Designing an antibody Fv against an acyl carrier protein

A lone phenylalanine interrupts a run of acidic residues on the target, an acyl carrier protein from Planctomycetota, placing an oily ring among negative charges.

The target's sequence is: MASVLERVTEIVSEQLGVDKDKITPETSFVTDLGADSLDTVELVMELEEEFDINIPDDAAEKIQTVGQAVDFIEKGQGGE

The starting antibody Fv is: VH: QITLKESGPTLVKPTQTLTLTCTVSGFSLTEHRVHWIRQPPGKALEWLGVIWGDGRTYYNAAFMSRLTITKDNSKNQVVLTMNNMDPVDTATYYCARQASLSRFLGYWGQGTLVTVSS VL: DIQMTQSPSSLSASVGDRVTITCKASQDIKYYLAWYQQKPGKAPKLLIYDASNRYTGVPDRFSGSGYGTDFTFTISSLQPEDIATYFCQQARKRPRTFGQGTKLEIK

The predicted pose of the binder on its target:
């Protein structure tokens, strides 16, 4: 079973067209990977579908790195 | 216990509008998306669309011109509306929720057969 | 739309047999594939998700494998209660699409 980090990394790689090898928890979607506003909207939608969650706009604004996305998802799951 | 149950008419005439209600229990519609799927007799399942916890929707392009999905969070109800029904729309209609931590549908209603006939 | 092609369309096997069903996607779907069991008049039941993970409560005799376009579903030792139609579903791209199913019968 893939970890949350592995699954988020896969989605980011697909959505932004970047090799998984270049993605770390510190990787910024905008500054490191060049995501524009449409890319970030689509990325959030894919994360919501992957994990069956809702990411409110104010939380989405705070999620700027891969690790922050993983942290949000893991907190929302409560260790299920 | 998570449950979903479809209700609505079982017989509809061609050109009429179908309205089906999915009543859910054991989870909040604000936290989970609900999908609609149908299965024509003896044929493959067809994904119709989905409604998010915040009310956003996404529809299969093949149906989007006549399909609307809405919900009432306080009543635990998701509503499918499909206009201009045709005999080819005869199918069992299901609502479903994704399994935890998965894209895939782990919780299904029992389904309701809708027959479109003169 | 991504087409999902299953084979065989039907098969008949004896209790205790190993059963294998395949599913082929028209495009790369990575691991975004599930297998469902559907008995007559009933809703589908999720058995395998993300190509190889057994869903909660699913017996060990059910397994899945594959990545990309070619996927395999296996029942290691067929039981009488496994009479059903089995089908795959991809969820990499919208619309989600399903295979047409494999009807499994016991000889």
């Amino acid at each position: 079973m893939a970890s949350v980090l592995e699954r988020v990394t896969e989605i980011v790689s697909e959505q932004l067209g970047v090799d998984k090898d270049k993605i770390t928890p510190e990787t910024s979607f905008v500054t490191d990977l060049g995501a524009d506003s449409l890319d970030t909207v689509e990325l959030v939608m894919e994360l919501e579908e992957e994990f069956d969650i809702n990411i409110p706009d104010d939380a989405a604004e705070k999620i700027q790195t891969v690790g922050q996305a993983v942290d949000f998802i893991e907190k929302g799951q409560g260790g299920e | 216990q998570i449950t979903l149950k479809e209700s609505g008419p079982t017989l509809v005439k061609p050109t009429q509008t179908l309205t089906l209600t999915c009543t859910v229990s054991g989870f909040s519609l604000t936290e989970h998306r609900v999908h609609w799927i149908r299965q024509p007799p003896g044929k493959a399942l067809e994904w119709l669309g989905v409604i998010w916890g915040d009310g956003r929707t996404y529809y299969n392009a093949a149906f989007m011109s006549r399909l609307t999905i809405t919900k009432d969070n306080s009543k635990n109800q998701v509503v499918l509306t499909m206009n201009n029904m045709d005999p080819v729309d005869t199918a069992t209609y299901y609502c479903a929720r994704q399994a935890s931590l998965s894209r895939f549908l782990g919780y299904w209603g029992q389904g309701t057969l809708v027959t479109v006939s003169s | 739309d991504i087409q999902m092609t299953q084979s065989p369309s039907s098969l008949s096997a004896s209790v205790g047999d190993r059963v294998t069903i395949t599913c082929k996607a028209s495009q790369d779907i990575k691991y975004y594939l599930a297998w469902y069991q559907q008995k007559p008049g009933k809703a589908p039941k999720l058995l395998i998700y993300d190509a190889s993970n057994r869903y909660t409560g699913v017996p060990d005799r059910f397994s899945g494998s594959g990545y990309g376009t070619d996927f395999t579903f296996t029942i290691s030792s067929l039981q009488p209660e496994d009479i059903a139609t089995y089908f795959c579903q991809q969820a990499r791209k919208r619309p989600r699409t399903f295979g047409q199913g494999t009807k499994l019968e016991i000889k």

All structures and binding effects here are predicted by computation, not measured in a laboratory. Binder residues are marked heavy or light, and numbering runs sequentially along each chain. Each round modifies the best design so far and is judged against it.

Is there any binding benefit from heavy Arg56→Phe with heavy Ser100→Lys? None; the pair is a predicted liability. Heavy Arg56 starts with a salt bridge to target Glu48 and a hydrogen bond to target Asn54, which phenylalanine cannot supply, while heavy Ser100 has no steady contact. The variant cannot be placed reliably on the target, and neither substitution can be singled out.

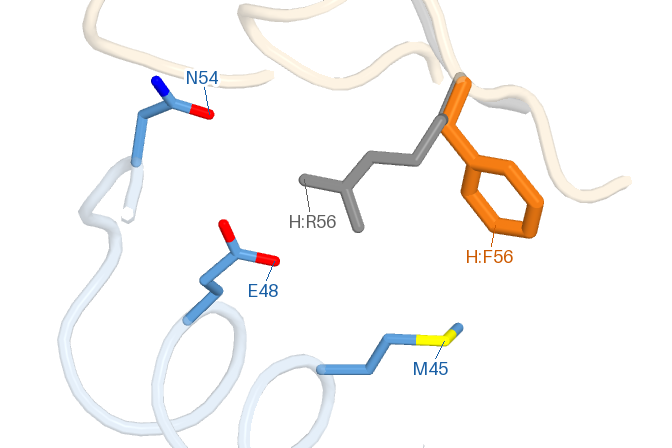
Heavy Arg56→Phe, old side chain gray and new orange, with target Met45, Glu48 and Asn54 in blue. Dashes in these pictures mark polar contacts in a single prediction; the text goes by what most predictions agree on, which may be fewer bonds.

Does heavy Trp52→Arg leave binding unchanged? No, predicted binding drops sharply. The tryptophan rests against target Met45 and Glu48 and hydrogen-bonds to the latter. No dependable binding position emerges with arginine, suggesting that this particular design relies on the ring.

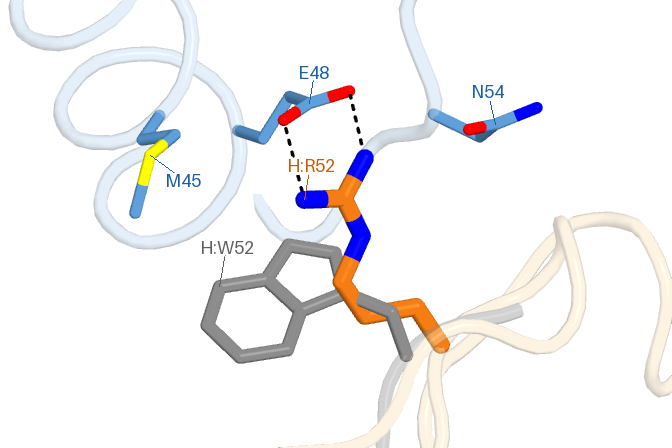
Heavy Trp52→Arg near target Met45, Glu48 and Asn54.

Would light Arg92→Trp with light Arg94→Asn be a step backward? Yes, modelled binding worsens. Light Arg92 pairs with target Glu14, and light Arg94 with target Glu46 and Glu49. Neutral replacements plausibly forfeit that attraction, though the variant's placement is uncertain.

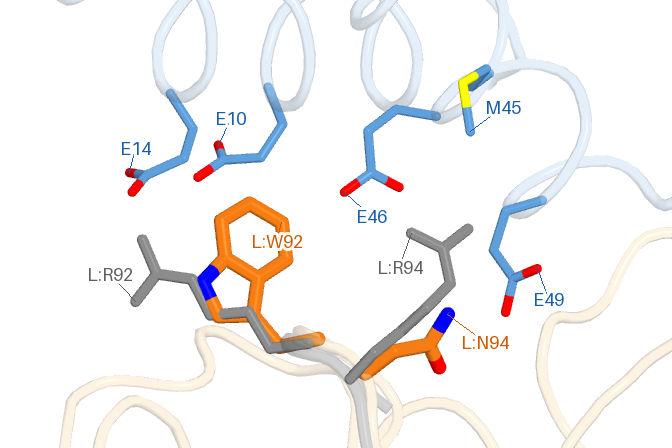
Light Arg92→Trp and Arg94→Asn near target Glu14, Glu46 and Glu49.

What do light Tyr31→Gln and light Arg94→Tyr do to the strength of the complex? They are predicted to weaken it. They remove a ring lying against target Glu10 and a charge paired with target Glu46 and Glu49. The new contacts are unclear, as is each substitution's share.

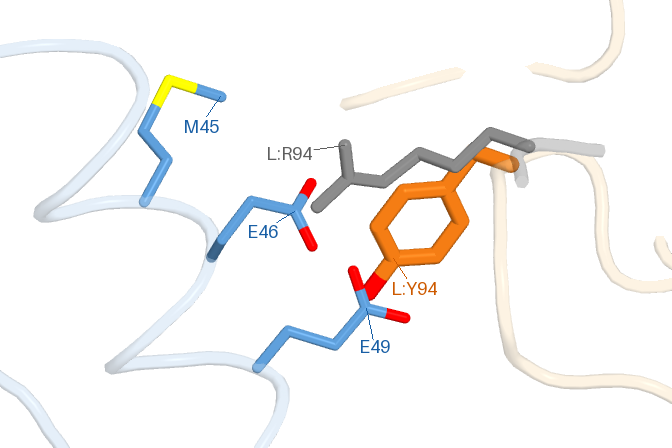
Light Arg94→Tyr, overlaid on the earlier pose, near target Glu46 and Glu49.

Does binding benefit from heavy Gln98→Asn? Yes, there is a predicted benefit, and the substitution is kept. The shorter amide still touches target Asp52 but loses its hydrogen bond to the target Glu49 backbone. Meanwhile heavy Arg33 trades a hydrogen bond to the target Glu48 backbone for a salt bridge with target Glu49 and packing against target Asp52, so the gain may be indirect.

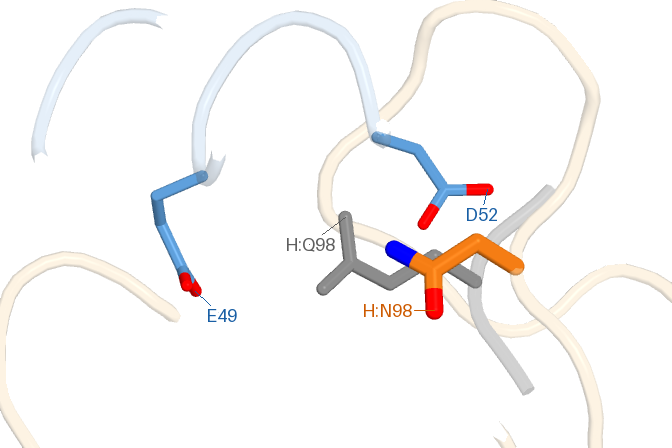
Heavy Gln98→Asn near target Glu49 and Asp52.

Does light Arg94→His leave binding unchanged? Yes, predicted binding is about the same, and histidine is not adopted. The arginine, now bridging only to target Glu49, gives way to a hydrogen bond with that residue. A full positive charge seems dispensable here.

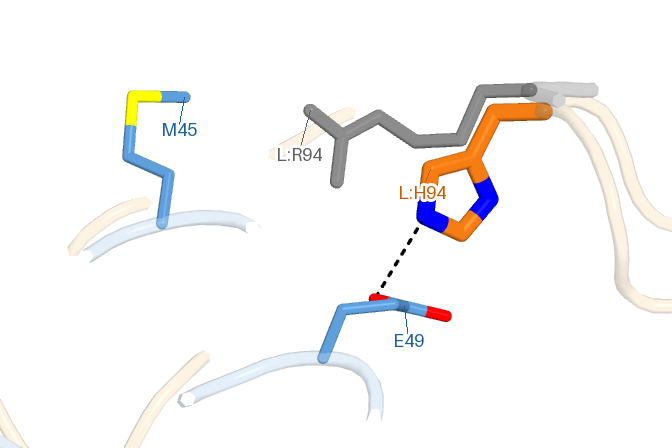
Light Arg94→His near target Met45 and Glu49.

Would heavy His32→Arg with light Arg94→Tyr set the binder back? No, this is a predicted step forward, and both are kept. Heavy position 32 exchanges a hydrogen bond to target Asp52 for a salt bridge with target Glu80, suited to arginine's reach. Light Tyr94 meets target Glu49 with packing and a hydrogen bond in place of the salt bridge, and light Tyr32 gains a hydrogen bond to target Glu50. Either substitution could be responsible.

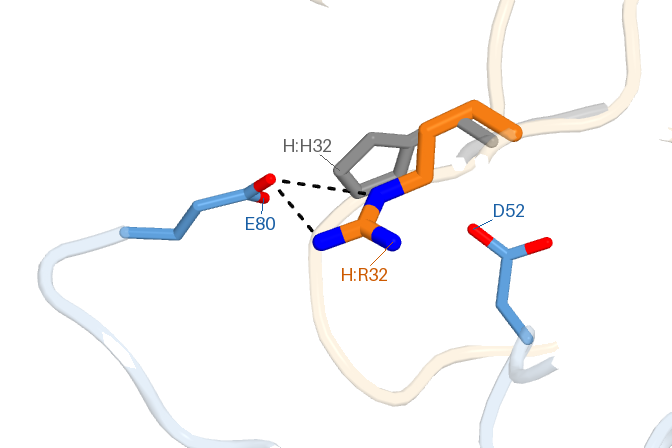
Heavy His32→Arg near target Asp52 and Glu80.

What does heavy Arg103→Asn do to the strength of the complex? It greatly weakens the modelled complex, leaving no trustworthy arrangement. The arginine forms salt bridges with target Glu46 and Glu50 and lies against target Glu49 and Glu50. Asparagine probably lacks the necessary length and charge.

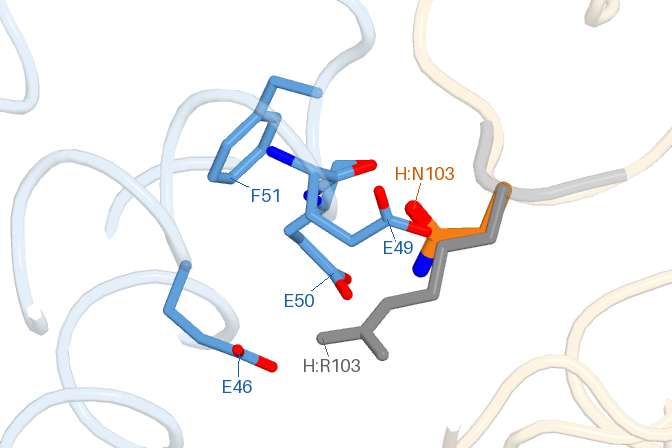
Heavy Arg103→Asn, overlaid on the earlier pose, near target Glu46, Glu49 and Glu50.

Is anything gained from heavy Trp52→Arg with heavy Leu101→Met? Yes, predicted binding improves, and both carry forward. Heavy Arg52 replaces packing against target Glu48 with a salt bridge, while heavy Arg56 loses its own bridge there and heavy Arg33 loses a hydrogen bond to the target Glu49 backbone. Flexible heavy Met101 keeps a backbone hydrogen bond to target Arg7 and contact with target Phe51, and shifts from target Gln77 to the oily Ile73. Since heavy Arg52 fared badly alone, its value appears to depend on the methionine or the intervening substitutions.

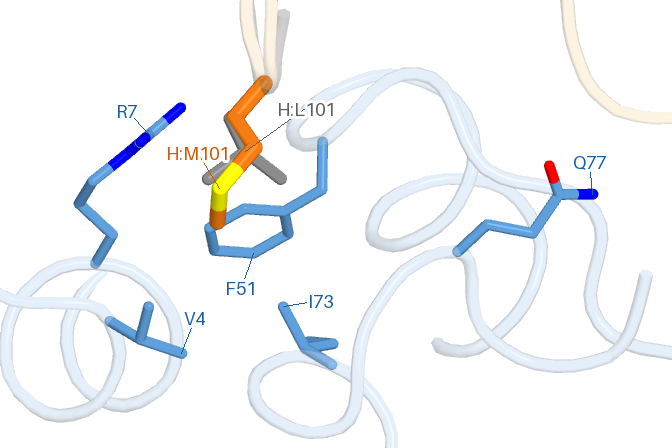
Heavy Leu101→Met near target Arg7, Phe51, Ile73 and Gln77.

Is binding unchanged by heavy Ser102→Thr with heavy Arg103→Gly? No, computed binding falls steeply, and the variant's position is unresolved. The serine only grazes target Glu50, Phe51 and Asp52, whereas glycine removes the side chain bridging target Glu46 and Glu50. That loss is the likelier cause, though it is not isolated here.

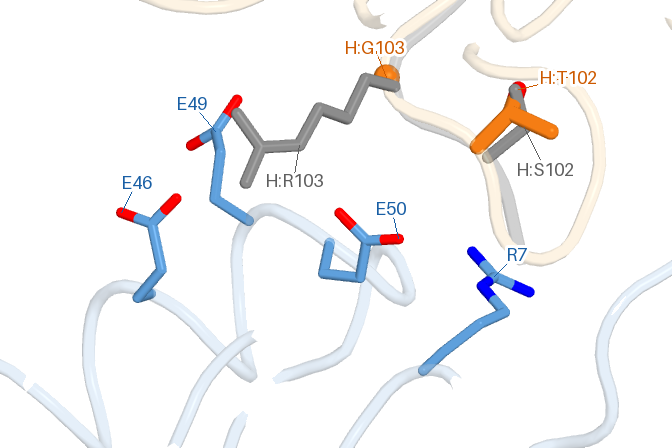
Heavy Ser102→Thr and Arg103→Gly, overlaid on the earlier pose, near target Glu46 and Glu50.

Would heavy Ala99→Lys with heavy Met101→Phe be a step backward? Yes, predicted binding worsens. Lysine, like alanine, scarcely reaches target Asp52. Phenylalanine retains the backbone bond to target Arg7 but leaves target Phe51 and Ile73 for Gly76, Gln77 and Glu80. Losing that hydrophobic contact may outweigh a new hydrogen bond from heavy Arg32 to the target Asp52 backbone.

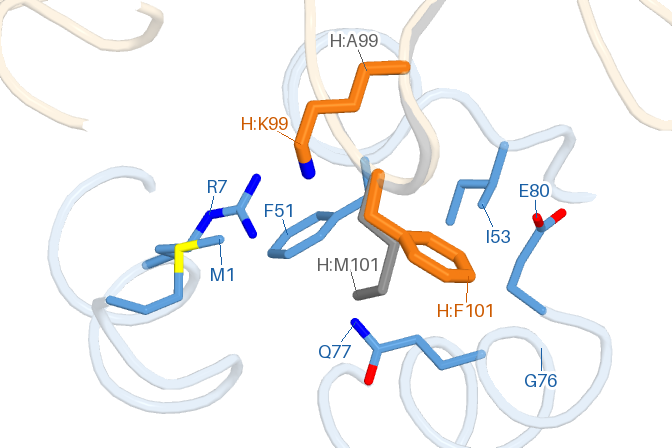
Heavy Ala99→Lys and Met101→Phe near target Phe51, Gly76, Gln77 and Glu80.

How do heavy Arg103→Tyr and light Tyr32→Phe affect the strength of the complex? They are predicted to weaken it severely. Tyrosine cannot reproduce the arginine's salt bridges to target Glu46 and Glu50, and phenylalanine lacks the hydroxyl that light Tyr32 offers target Glu50. Both losses may matter, but the new geometry is uncertain.

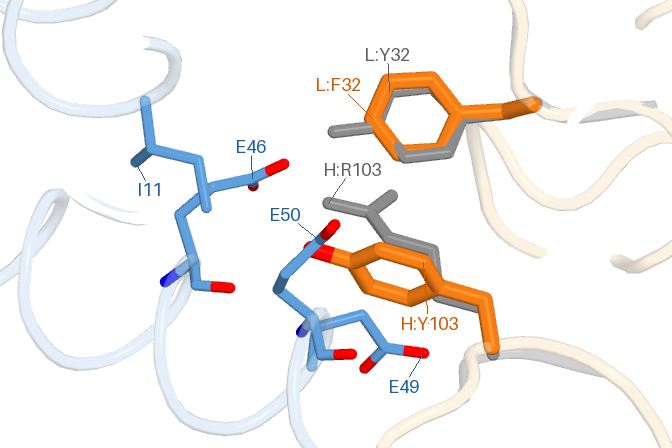
Heavy Arg103→Tyr and light Tyr32→Phe, overlaid on the earlier pose, near target Glu46 and Glu50.

Is there any benefit from heavy Leu105→Phe? Yes, modelled binding improves, making this the best design so far. Neither side chain steadily touches the target, yet hydrogen bonds appear between the heavy Thr30 backbone and target Asn54, and between heavy Asn98 and target Asp52. The ring may settle the binding loops, although its own contacts offer no explanation.

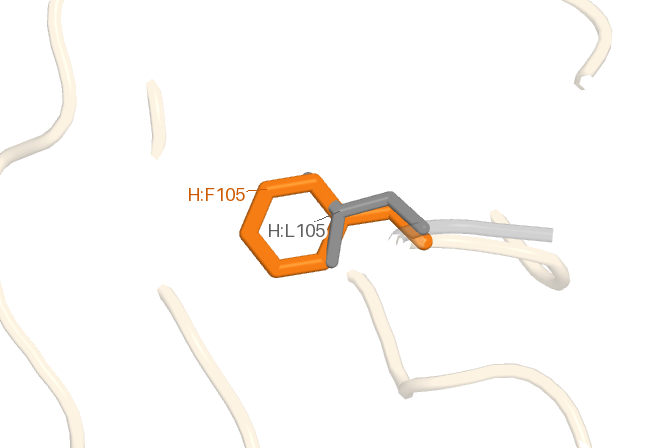
Heavy Leu105→Phe, with no target residue close enough to draw.

Does heavy Arg103→Thr leave binding as it is? No, predicted binding goes far down. Threonine still touches target Glu50, but the salt bridges to target Glu46 and Glu50 vanish. The binder shifts and light Arg96 loses its bridge to target Glu49, suggesting that heavy Arg103 anchors the wider interface.

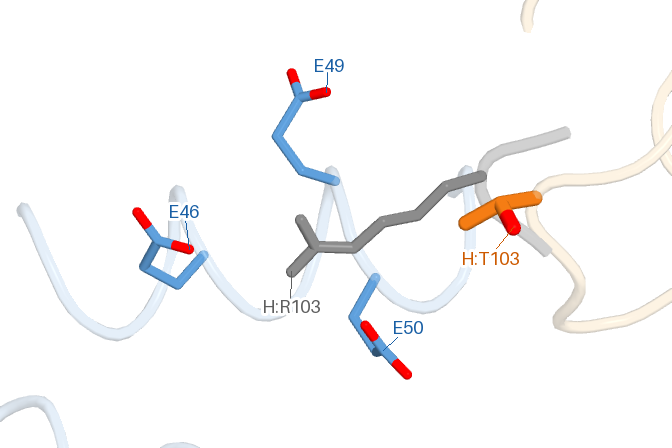
Heavy Arg103→Thr near target Glu46, Glu49 and Glu50.

Would heavy Glu31→Ile be a setback? Yes, computed binding worsens. Glutamate skims target Asp52, Ile53 and Asn54, while isoleucine skims target Ile53, Asn54, Gly79 and Glu80. Heavy Arg32 even gains a hydrogen bond to the target Asp52 backbone, so the contacts do not explain the decline.

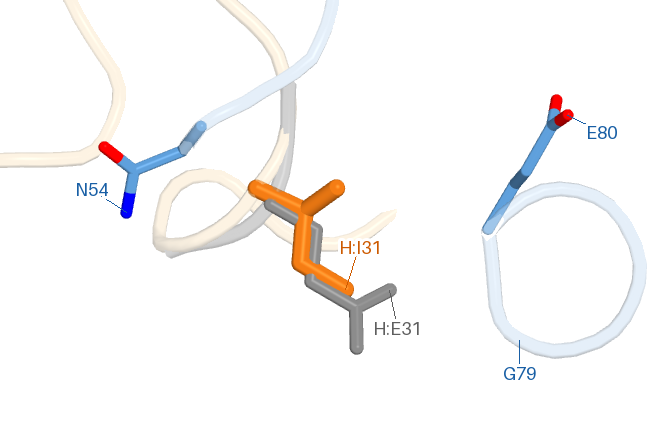
Heavy Glu31→Ile near target Asn54, Gly79 and Glu80.

What do heavy Ala99→Pro and heavy Ser102→Pro do to the complex? They greatly reduce its predicted strength, and no reliable fit emerges. The alanine only brushes target Asp52, and the serine target Glu50, Phe51 and Asp52. Proline restricts the backbone, so the pair may distort the loop carrying heavy Met101 and Arg103.

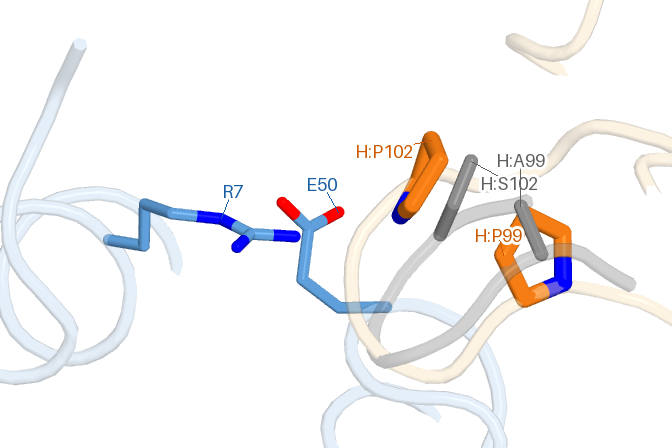
Heavy Ala99→Pro and Ser102→Pro, overlaid on the earlier pose, near target Arg7 and Glu50.

Does binding gain from heavy Arg32→His with heavy Asn98→Thr? No, the pair is a large predicted liability. Threonine preserves the contacts with target Asp52, but histidine gives up the bridge to target Glu80 for a hydrogen bond to target Asp52. Heavy Arg97 also loses its bridge to target Glu80, and heavy Thr30 its bond to target Asn54. Releasing that glutamate plausibly contributes, though neither substitution is tested alone.

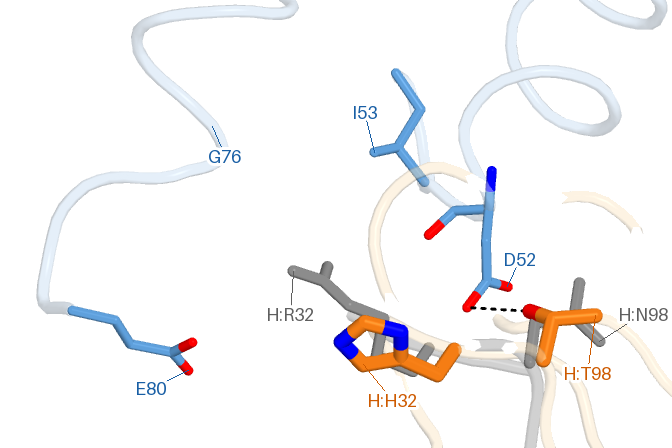
Heavy Arg32→His and Asn98→Thr near target Asp52 and Glu80.

The best design overall combines heavy His32→Arg, Trp52→Arg, Gln98→Asn, Leu101→Met and Leu105→Phe with light Arg94→Tyr. It is predicted to bind far better than the start, with a confidently modelled interface.

Its sequence is: VH: QITLKESGPTLVKPTQTLTLTCTVSGFSLTERRVHWIRQPPGKALEWLGVIRGDGRTYYNAAFMSRLTITKDNSKNQVVLTMNNMDPVDTATYYCARNASMSRFFGYWGQGTLVTVSS VL: DIQMTQSPSSLSASVGDRVTITCKASQDIKYYLAWYQQKPGKAPKLLIYDASNRYTGVPDRFSGSGYGTDFTFTISSLQPEDIATYFCQQARKYPRTFGQGTKLEIK

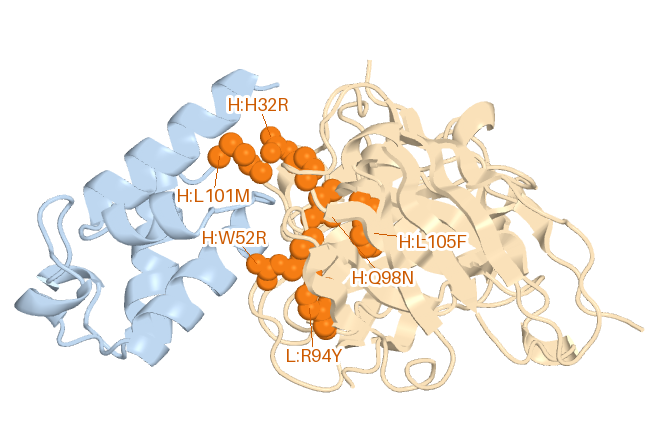
The final complex, target pale blue and binder pale orange, with side chains that differ from the start as orange spheres.

What does this target want from a binder? The predictions favor long, positive side chains facing its acids, most clearly heavy Arg103 at target Glu46 and Glu50. Heavy Arg32 and Arg97 meet target Glu80, heavy Arg33 meets target Glu49 and Asp52, and heavy Arg52 meets target Glu48, though it is favored only alongside other substitutions. Light Arg96 pairs with target Glu49, and light Lys30 and Arg92 with target Glu14.

The predictions also favor neutral hydrogen bonders at heavy Asn98 and light Tyr32 and Tyr94, a flexible hydrophobic side chain at heavy 101 against target Phe51, and phenylalanine behind the interface at heavy 105. They argue against replacing heavy Arg103 or putting isoleucine at heavy 31 and, from paired substitutions only, against phenylalanine at heavy 101, prolines in that loop and giving up the bridges to target Glu80.